Biochemist: The target is a helix-turn-helix domain from Oscillospiraceae.

Target sequence: MNEFGNRLKKIRIEKNMSQKDFASRANIDKSMMCRYENGEKRPTYEALCSIAREHNISLDYLCGLQQSGTVSLIGLTDGQADCVRLLIDAFHEYNNTVRKRLSDEQYRVLGQILAEFLK

Starting minibinder sequence: SALREAFRRLIFLVGDDDATDADVDEYEAFLERAIAETDSPETRRGLEAILRLVRRSLRPYVRRRAAQ

In silico complex, binder last:
């Protein structure tokens, strides 16, 4: 099974790039990129780092180590980020205690808090 | 902190299918006390935002569900 090569291809397609363009940005021959995607060759450490750096993706994501359930706070103000953290903490406690899904209307009520914080 | 407790109580109250108008009254009283007691402008601003949410969205929702 070619898990790395498939992931590499998925990332390239998500960026809407050809193998040639994806490879050249990372200073890798197109033929070598093709071999990486097909599982015919393992990339060196240097090739992994170049791909991650030049395509602006984390090495953890490229290697499949990034876990689901993380949320980036990049681009939020400090106040917005604090609010999101407190809301996440409250949801964790609710889920651990009540073990019942919120309805769409209940989510809509909570979602209106963002509008109140922007005023 | 008061703001952390306010968020916790907000989610529990919104998620409580049996919440009543009296439960909203108690929560609103808590928020008003916390707003009066805090020395932090950021905490006050957050509590005031939650209080506006309670008045504009949560209480009407609780009342609509009680009418069913």
């Amino acid at each position: 099974m070619n898990e790395f090569g498939n992931r590499l291809k998925k990332i390239r397609i998500e960026k809407n790039m050809s193998q040639k363009d994806f490879a050249s940005r990372a200073n890798i021959d197109k033929s070598m990129m093709c071999r990486y995607e097909n599982g015919e060759k393992r990339p060196t450490y240097e090739a992994l780092c170049s791909i991650a750096r030049e395509h602006n993706i984390s090495l953890d994501y490229l290697c499949g180590l990034q876990q689901s359930g993380t949320v980036s706070l990049i681009g939020l103000t400090d106040g917005q980020a604090d609010c999101v953290r407190l809301l996440i903490d409250a949801f964790h406690e609710y889920n651990n205690t009540v073990r019942k899904r919120l309805s769409d209307e209940q989510y809509r009520v909570l979602g209106q808090i963002l509008a109140e914080f922007l005023k | 902190s008061a703001l952390r407790e306010a968020f916790r109580r907000l989610i529990f109250l919104v998620g409580d299918d049996d919440a009543t108008d009296a439960d909203v009254d108690e929560y609103e009283a808590f928020l008003e006390r916390a707003i009066a007691e805090t020395d932090s402008p950021e905490t006050r601003r957050g509590l005031e935002a939650i209080l506006r949410l309670v008045r504009r969205s949560l209480r009407p929702y609780v009342r609509r569900r009680a009418a069913q």

Structural biologist: Every structure here is computed, and each outcome comes from comparing predicted interfaces rather than from measurement.

Biochemist: What happens with E42→R, in the binder's third helix?

Structural biologist: Predicted affinity increases, and this mutant becomes the running best. The glutamate has no stable partner on the target, whereas the arginine forms a salt bridge with target D82. It also comes near the target's positive R85, and binder V14 loses contact with target L110. Presumably, offering D82 an opposite charge outweighs those costs.

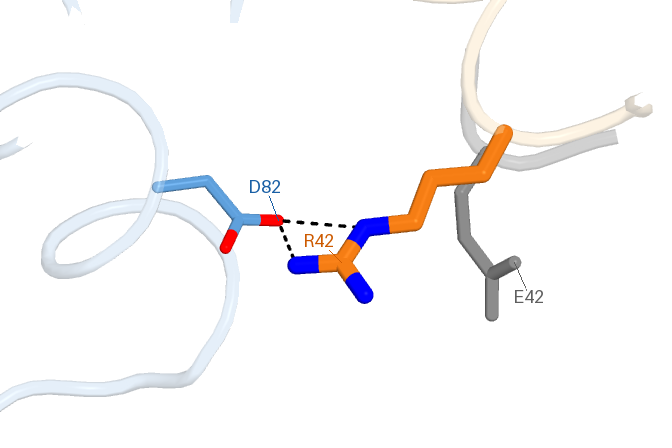
E42→R beside target D82, with the old side chain in gray, the new one in orange and target residues in blue. Only one of the repeated predictions is pictured each time, with dashes for its possible hydrogen bonds; the text goes by what most predictions agree on, which may be fewer bonds.

Biochemist: How does L3→I do, near the start of the binder's first helix?

Structural biologist: The prediction is essentially unchanged, so leucine stays. It lies against target L86 and F117, while isoleucine, which branches closer to the backbone, reaches only L86. The contact from this position to F117 seems dispensable.

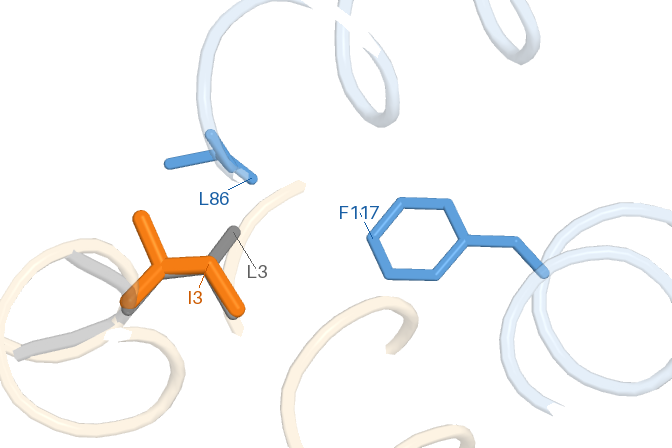
L3→I, shown with target L86 and F117.

Biochemist: And A49→Y, in the binder's third helix?

Structural biologist: That mutant comes out far behind in the prediction, and alanine is kept. Its methyl group rests against target E116 and F117. With tyrosine there is no reliable placement of the binder, so the new contacts are unknown. A plausible reading is that the surfaces sit too close here to admit a large ring.

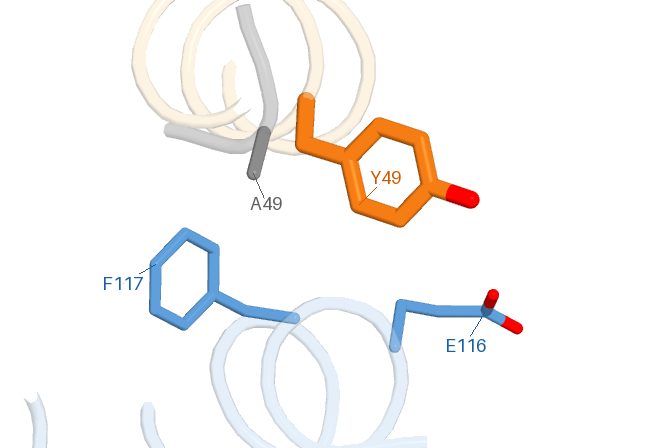
The site of A49→Y, with target E116 and F117.

Biochemist: What about F7→V in the binder's first helix?

Structural biologist: Predicted affinity decreases, so the running best keeps phenylalanine. The ring spans a hydrophobic patch made of target C83, L86, L87, I113 and F117, of which valine touches only L86. Binder V14 regains target L110, but that apparently cannot compensate. Valine is nonpolar too, yet probably too short to cover this patch and shield it from water.

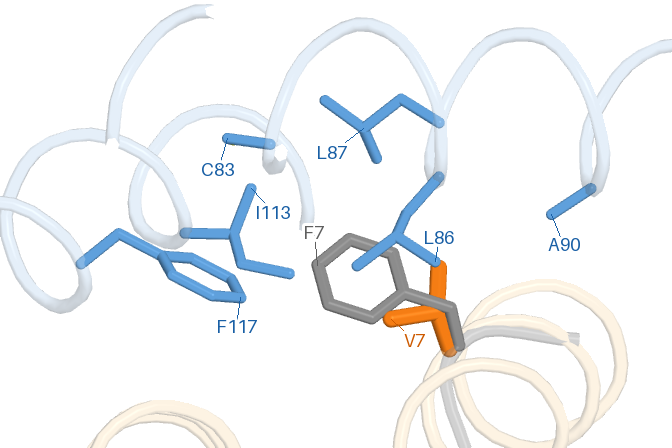
F7→V among target C83, L86, L87, I113 and F117.

Biochemist: Next door on the binder, what does R8→K do?

Structural biologist: It comes out level in the prediction, and arginine remains. Either side chain lies along target E93 and forms a salt bridge with it, and lysine also touches target A90. A long, flexible, positive residue of either kind appears to serve.

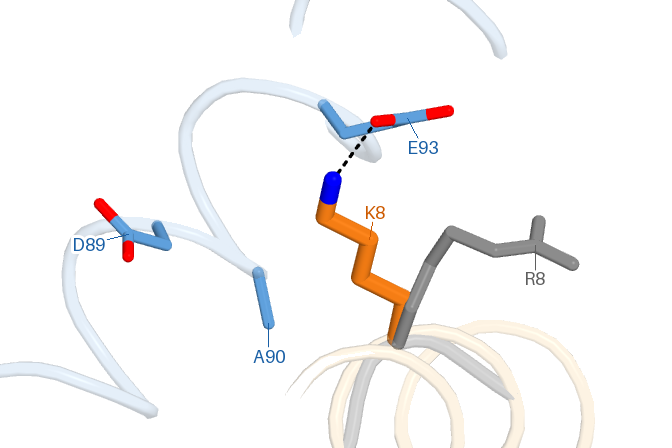
R8→K near target D89, A90 and E93.

Biochemist: And R64→K, toward the end of the binder's third helix?

Structural biologist: Predicted affinity holds steady, and the replacement is not carried forward. Lysine preserves the salt bridge that arginine makes with target E105, which suggests that this pairing does not depend on the particular shape of arginine's guanidinium group.

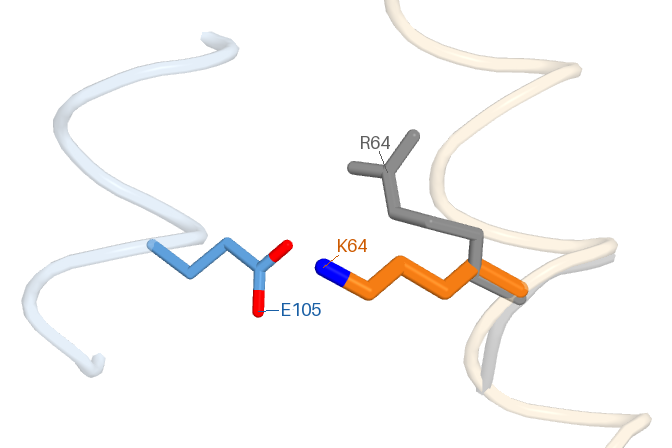
R64→K opposite target E105.

Biochemist: How does F12→L fare, in the binder's first helix?

Structural biologist: There is no real change in the prediction, so phenylalanine stays. Its ring touches target E93, Y94, T97 and V98, while leucine retains only Y94. The wider coverage seems to add little, a reminder that a contact can be present without contributing much.

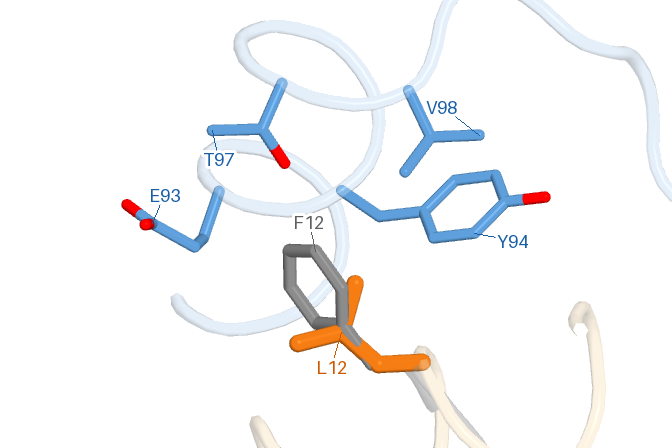
F12→L with target E93, Y94, T97 and V98.

Biochemist: What comes of Y61→D in the binder's third helix?

Structural biologist: Predicted affinity decreases sharply, and tyrosine is retained. It lies across target E105, Q106 and V109 and hydrogen bonds to Q106. The aspartate mutant yields no trustworthy bound arrangement to inspect. I would infer that it suffers from losing the broad ring surface, and perhaps from bringing a negative charge near E105.

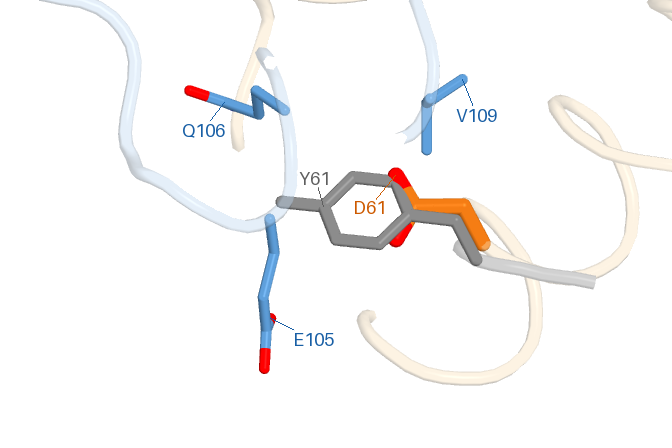
The site of Y61→D, with target E105, Q106 and V109.

Biochemist: And I11→M, in the binder's first helix?

Structural biologist: This mutant comes out ahead in the prediction, so M11 joins R42 in the running best. Isoleucine and methionine both nestle against target A90, F91, Y94 and L110, so the contacts alone do not explain the gain. The flexible, unbranched methionine may settle more comfortably among the same neighbours, but that is conjecture.

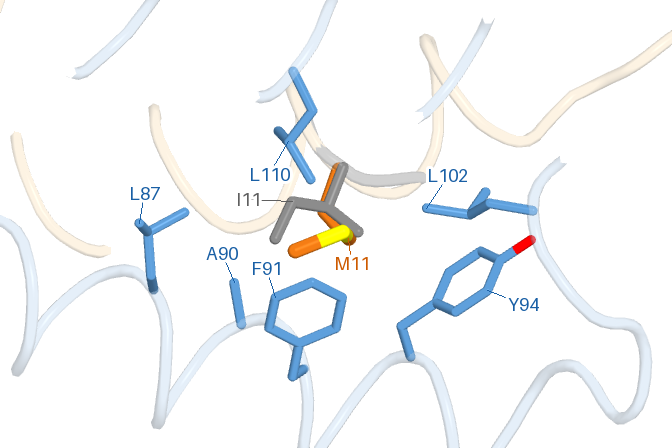
I11→M surrounded by target A90, F91, Y94 and L110.

Biochemist: What does R52→I do in the binder's third helix?

Structural biologist: It falls far behind in the prediction, and arginine stays. The arginine runs along target E116, pairs with its charge and hydrogen bonds to its backbone, despite the nearby positive K119 of the target. Isoleucine makes no lasting target contact. Packing shifts elsewhere too: binder L10 trades target L110 for I113, and binder A49 loses E116. The likeliest cause is the lost hold on E116, which a short hydrocarbon cannot reproduce.

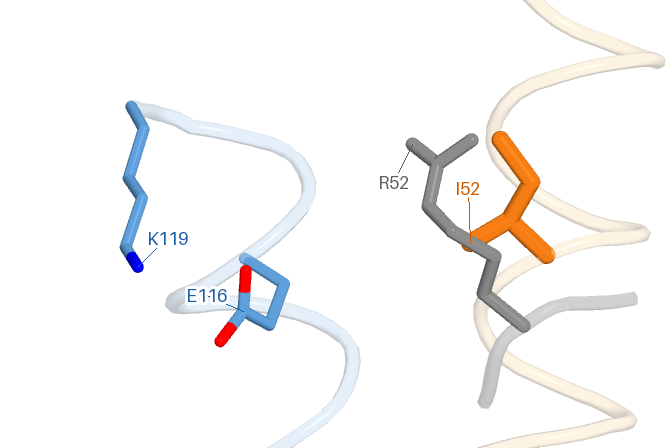
R52→I beside target E116 and K119.

Biochemist: What about the adjacent binder position, with L53→G?

Structural biologist: Predicted affinity increases greatly, and G53 enters the running best alongside R42 and M11. Leucine presses on target Q112 and I113, while glycine only grazes I113 and E116. Around it, binder L10 gains target I113, binder I50 gains target F117, and binder F7 moves from target I113 to L114. Binder R52 loses its hydrogen bond to the E116 backbone but also leaves the vicinity of target K119. Glycine usually destabilizes a helix, so I infer that removing the side chain more than repays that cost by letting its neighbours fit more closely.

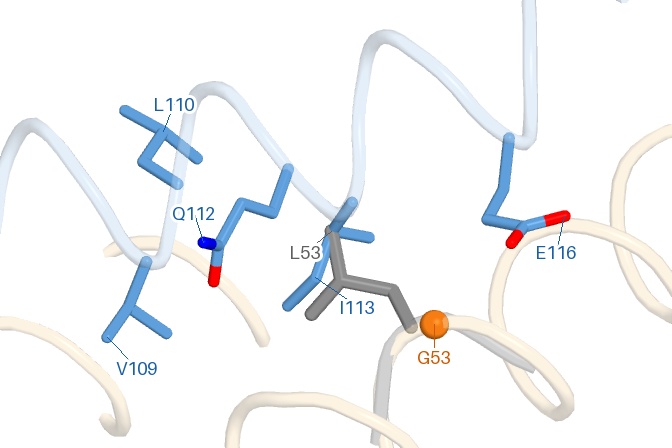
L53→G facing target Q112, I113 and E116.

Biochemist: How does I50→V compare, a turn earlier on that helix?

Structural biologist: The two designs are about even in the prediction, so isoleucine remains. It rests on target F117, whereas valine, a carbon shorter, just skims I113 and F117. Binder A49 also loses touch with target E116. This small loss of packing appears tolerable.

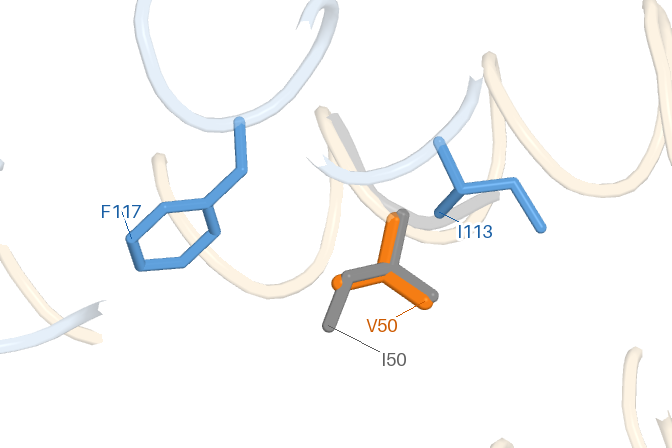
I50→V next to target I113 and F117.

Biochemist: And V14→N, near the end of the binder's first helix?

Structural biologist: Predicted affinity hardly moves, and valine is kept. Both residues touch target Q106 and hydrogen bond to it through their own backbone. Asparagine adds a hydrogen bond to the Q106 backbone and a contact with target V109, while binder L10 loses target L110. These changes may cancel, especially as an amide must give up water to bond at an interface.

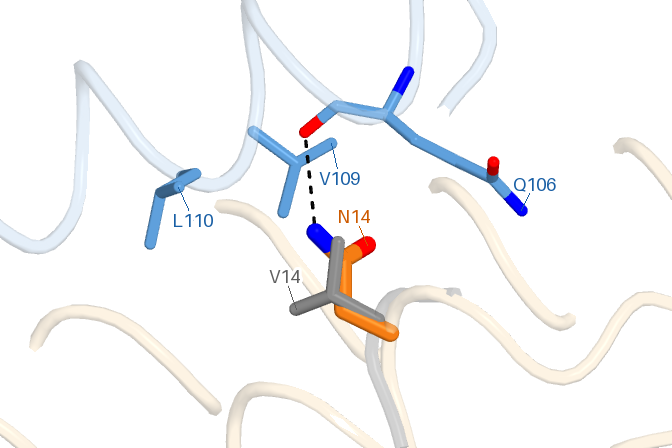
V14→N with target Q106, V109 and L110.

Biochemist: What happens with M11→V in the binder?

Structural biologist: It ties with the running best in the prediction, so methionine stays. Valine keeps target A90, F91 and Y94 but does not reach L110. Methionine's earlier advantage over isoleucine therefore cannot be read as a general need for a long or unbranched side chain. The binder now carries G53, which might alter the preference, but the contacts do not settle that.

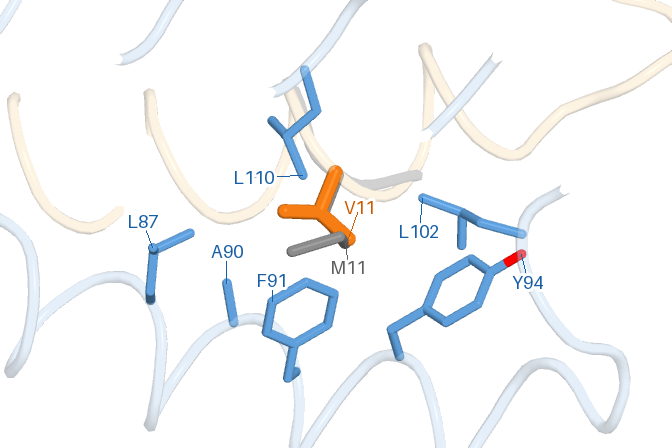
M11→V amid target A90, F91, Y94 and L110.

Biochemist: How about F7→H in the binder's first helix?

Structural biologist: There is a large decrease in predicted affinity, and phenylalanine remains. In the running best it contacts target L86, L87, L114 and F117. Histidine holds on to L86 and F117 but loses L87 and L114, although binder A49 picks up F117. Its smaller, polar ring probably suits this oily patch poorly, since burying nitrogens without hydrogen bond partners is costly.

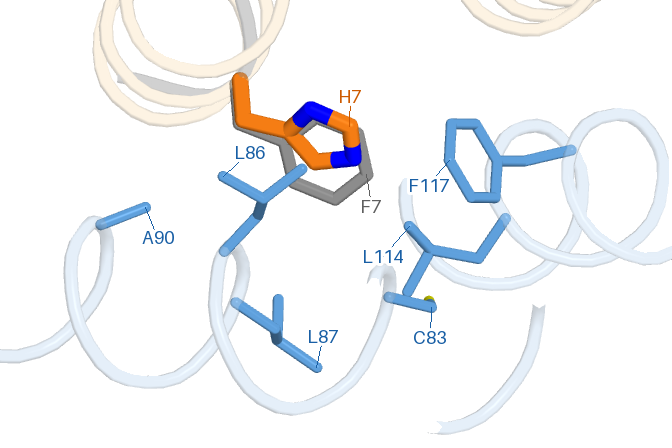
F7→H among target L86, L87, L114 and F117.

Biochemist: And G46→N, in the binder's third helix?

Structural biologist: The mutant comes out behind in the prediction, so glycine stays. Glycine scarcely meets target F117, while asparagine sits against both C83 and F117. Binder R42 and R52 gain some packing, but binder L3 loses target F117 and binder F7 loses target L114. The added polar bulk seems to intrude on the hydrophobic patch and disturb the first helix's fit.

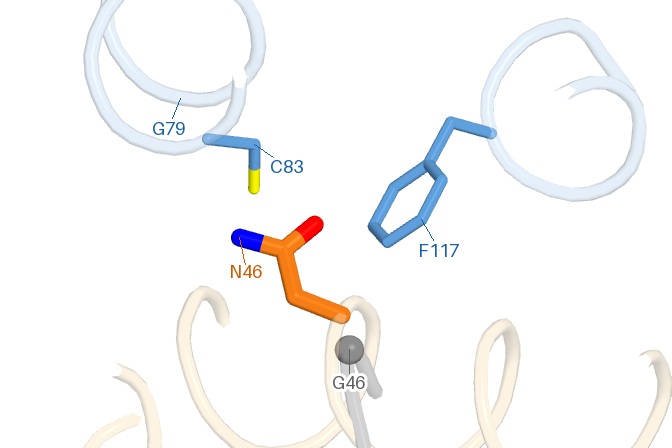
G46→N near target G79, C83 and F117.

Biochemist: What does G53→K do on the same helix?

Structural biologist: Predicted affinity decreases steeply, and the running best keeps glycine. Lysine leans on target I113, and binder L10 gains target L114, but binder R52 and R56 lose their salt bridges to target E116. The lysine forms none in their place. With both leucine and lysine far behind glycine, lack of room is the simplest explanation.

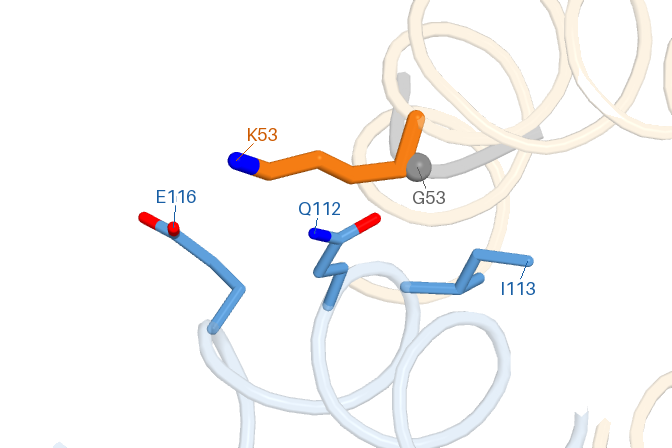
G53→K facing target Q112, I113 and E116.

Biochemist: How does the binder fare with F7→Y?

Structural biologist: It lands far behind in the prediction, so phenylalanine is retained. Tyrosine touches target C83, L86 and F117 but gives up L87 and L114. Binder L3 and I50 both lose F117, though binder R42 gains a salt bridge with target D78. The hydroxyl probably cannot be buried comfortably and displaces the ring. Taken with valine and histidine, this suggests that the site needs both bulk and a wholly nonpolar surface.

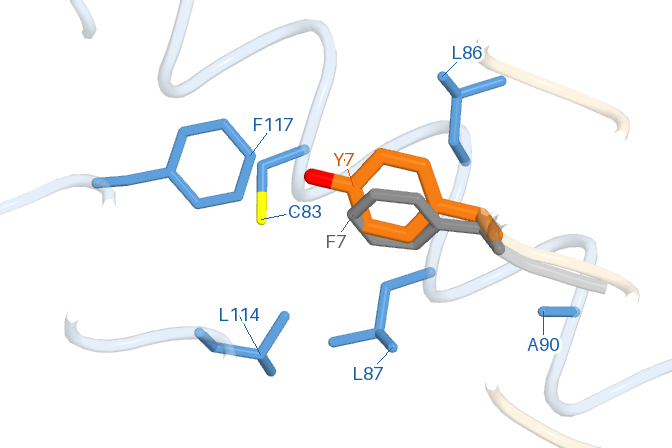
F7→Y with target C83, L86, L87, L114 and F117.

Biochemist: And L58→M, in the binder's third helix?

Structural biologist: Predicted affinity is much the same, and leucine stays. Both side chains rest against target V109, and with similar size and hydrophobicity they appear interchangeable here.

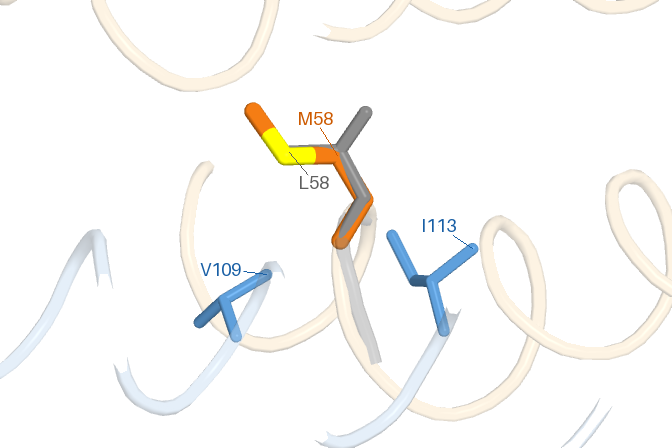
L58→M beside target V109 and I113.

Biochemist: Which design is best overall?

Structural biologist: The one carrying I11→M, E42→R and L53→G. It comes out far ahead of the start in the prediction, and its interface is modelled with confidence.

Its sequence: SALREAFRRLMFLVGDDDATDADVDEYEAFLERAIAETDSPRTRRGLEAILRGVRRSLRPYVRRRAAQ

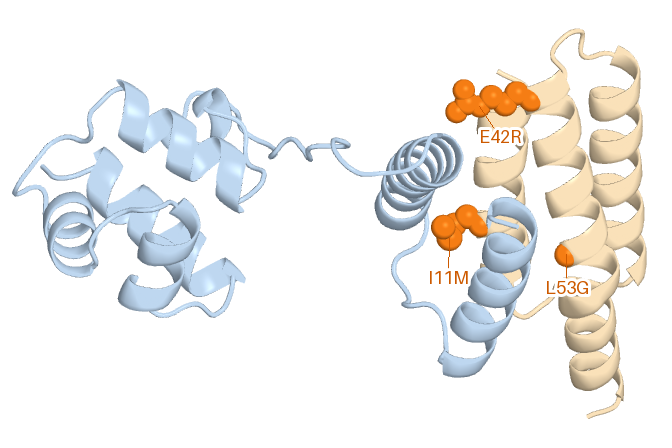
The whole final complex, with the target pale blue, the binder pale orange and the side chains that differ from the start as orange spheres.

Biochemist: So what does this target want from a binder?

Structural biologist: The predictions favor a closely fitting hydrophobic centre. Binder position 7 does best with phenylalanine, against target L86, L87, L114 and F117. Position 11 suits a nonpolar residue facing target A90, F91 and Y94, with methionine ahead of isoleucine and valine matching methionine in a later background. Along the third helix, small residues are favored where the surfaces appear to approach closely: glycine at 46, alanine at 49 and glycine at 53.

Around that centre, the predictions favor positive side chains opposite the target's acids, notably binder R42 at target D82 and binder R52, accompanied by R56, at target E116. They also favor keeping binder Y61 over target E105, Q106 and V109. Binder positions 3, 8, 12, 14, 50, 58 and 64 tolerate the replacements tried. For predicted affinity, the things to avoid are a small or polar residue at 7, added bulk at 46, 49 or 53, an acid at 42 or 61, and a short hydrophobic side chain in place of R52.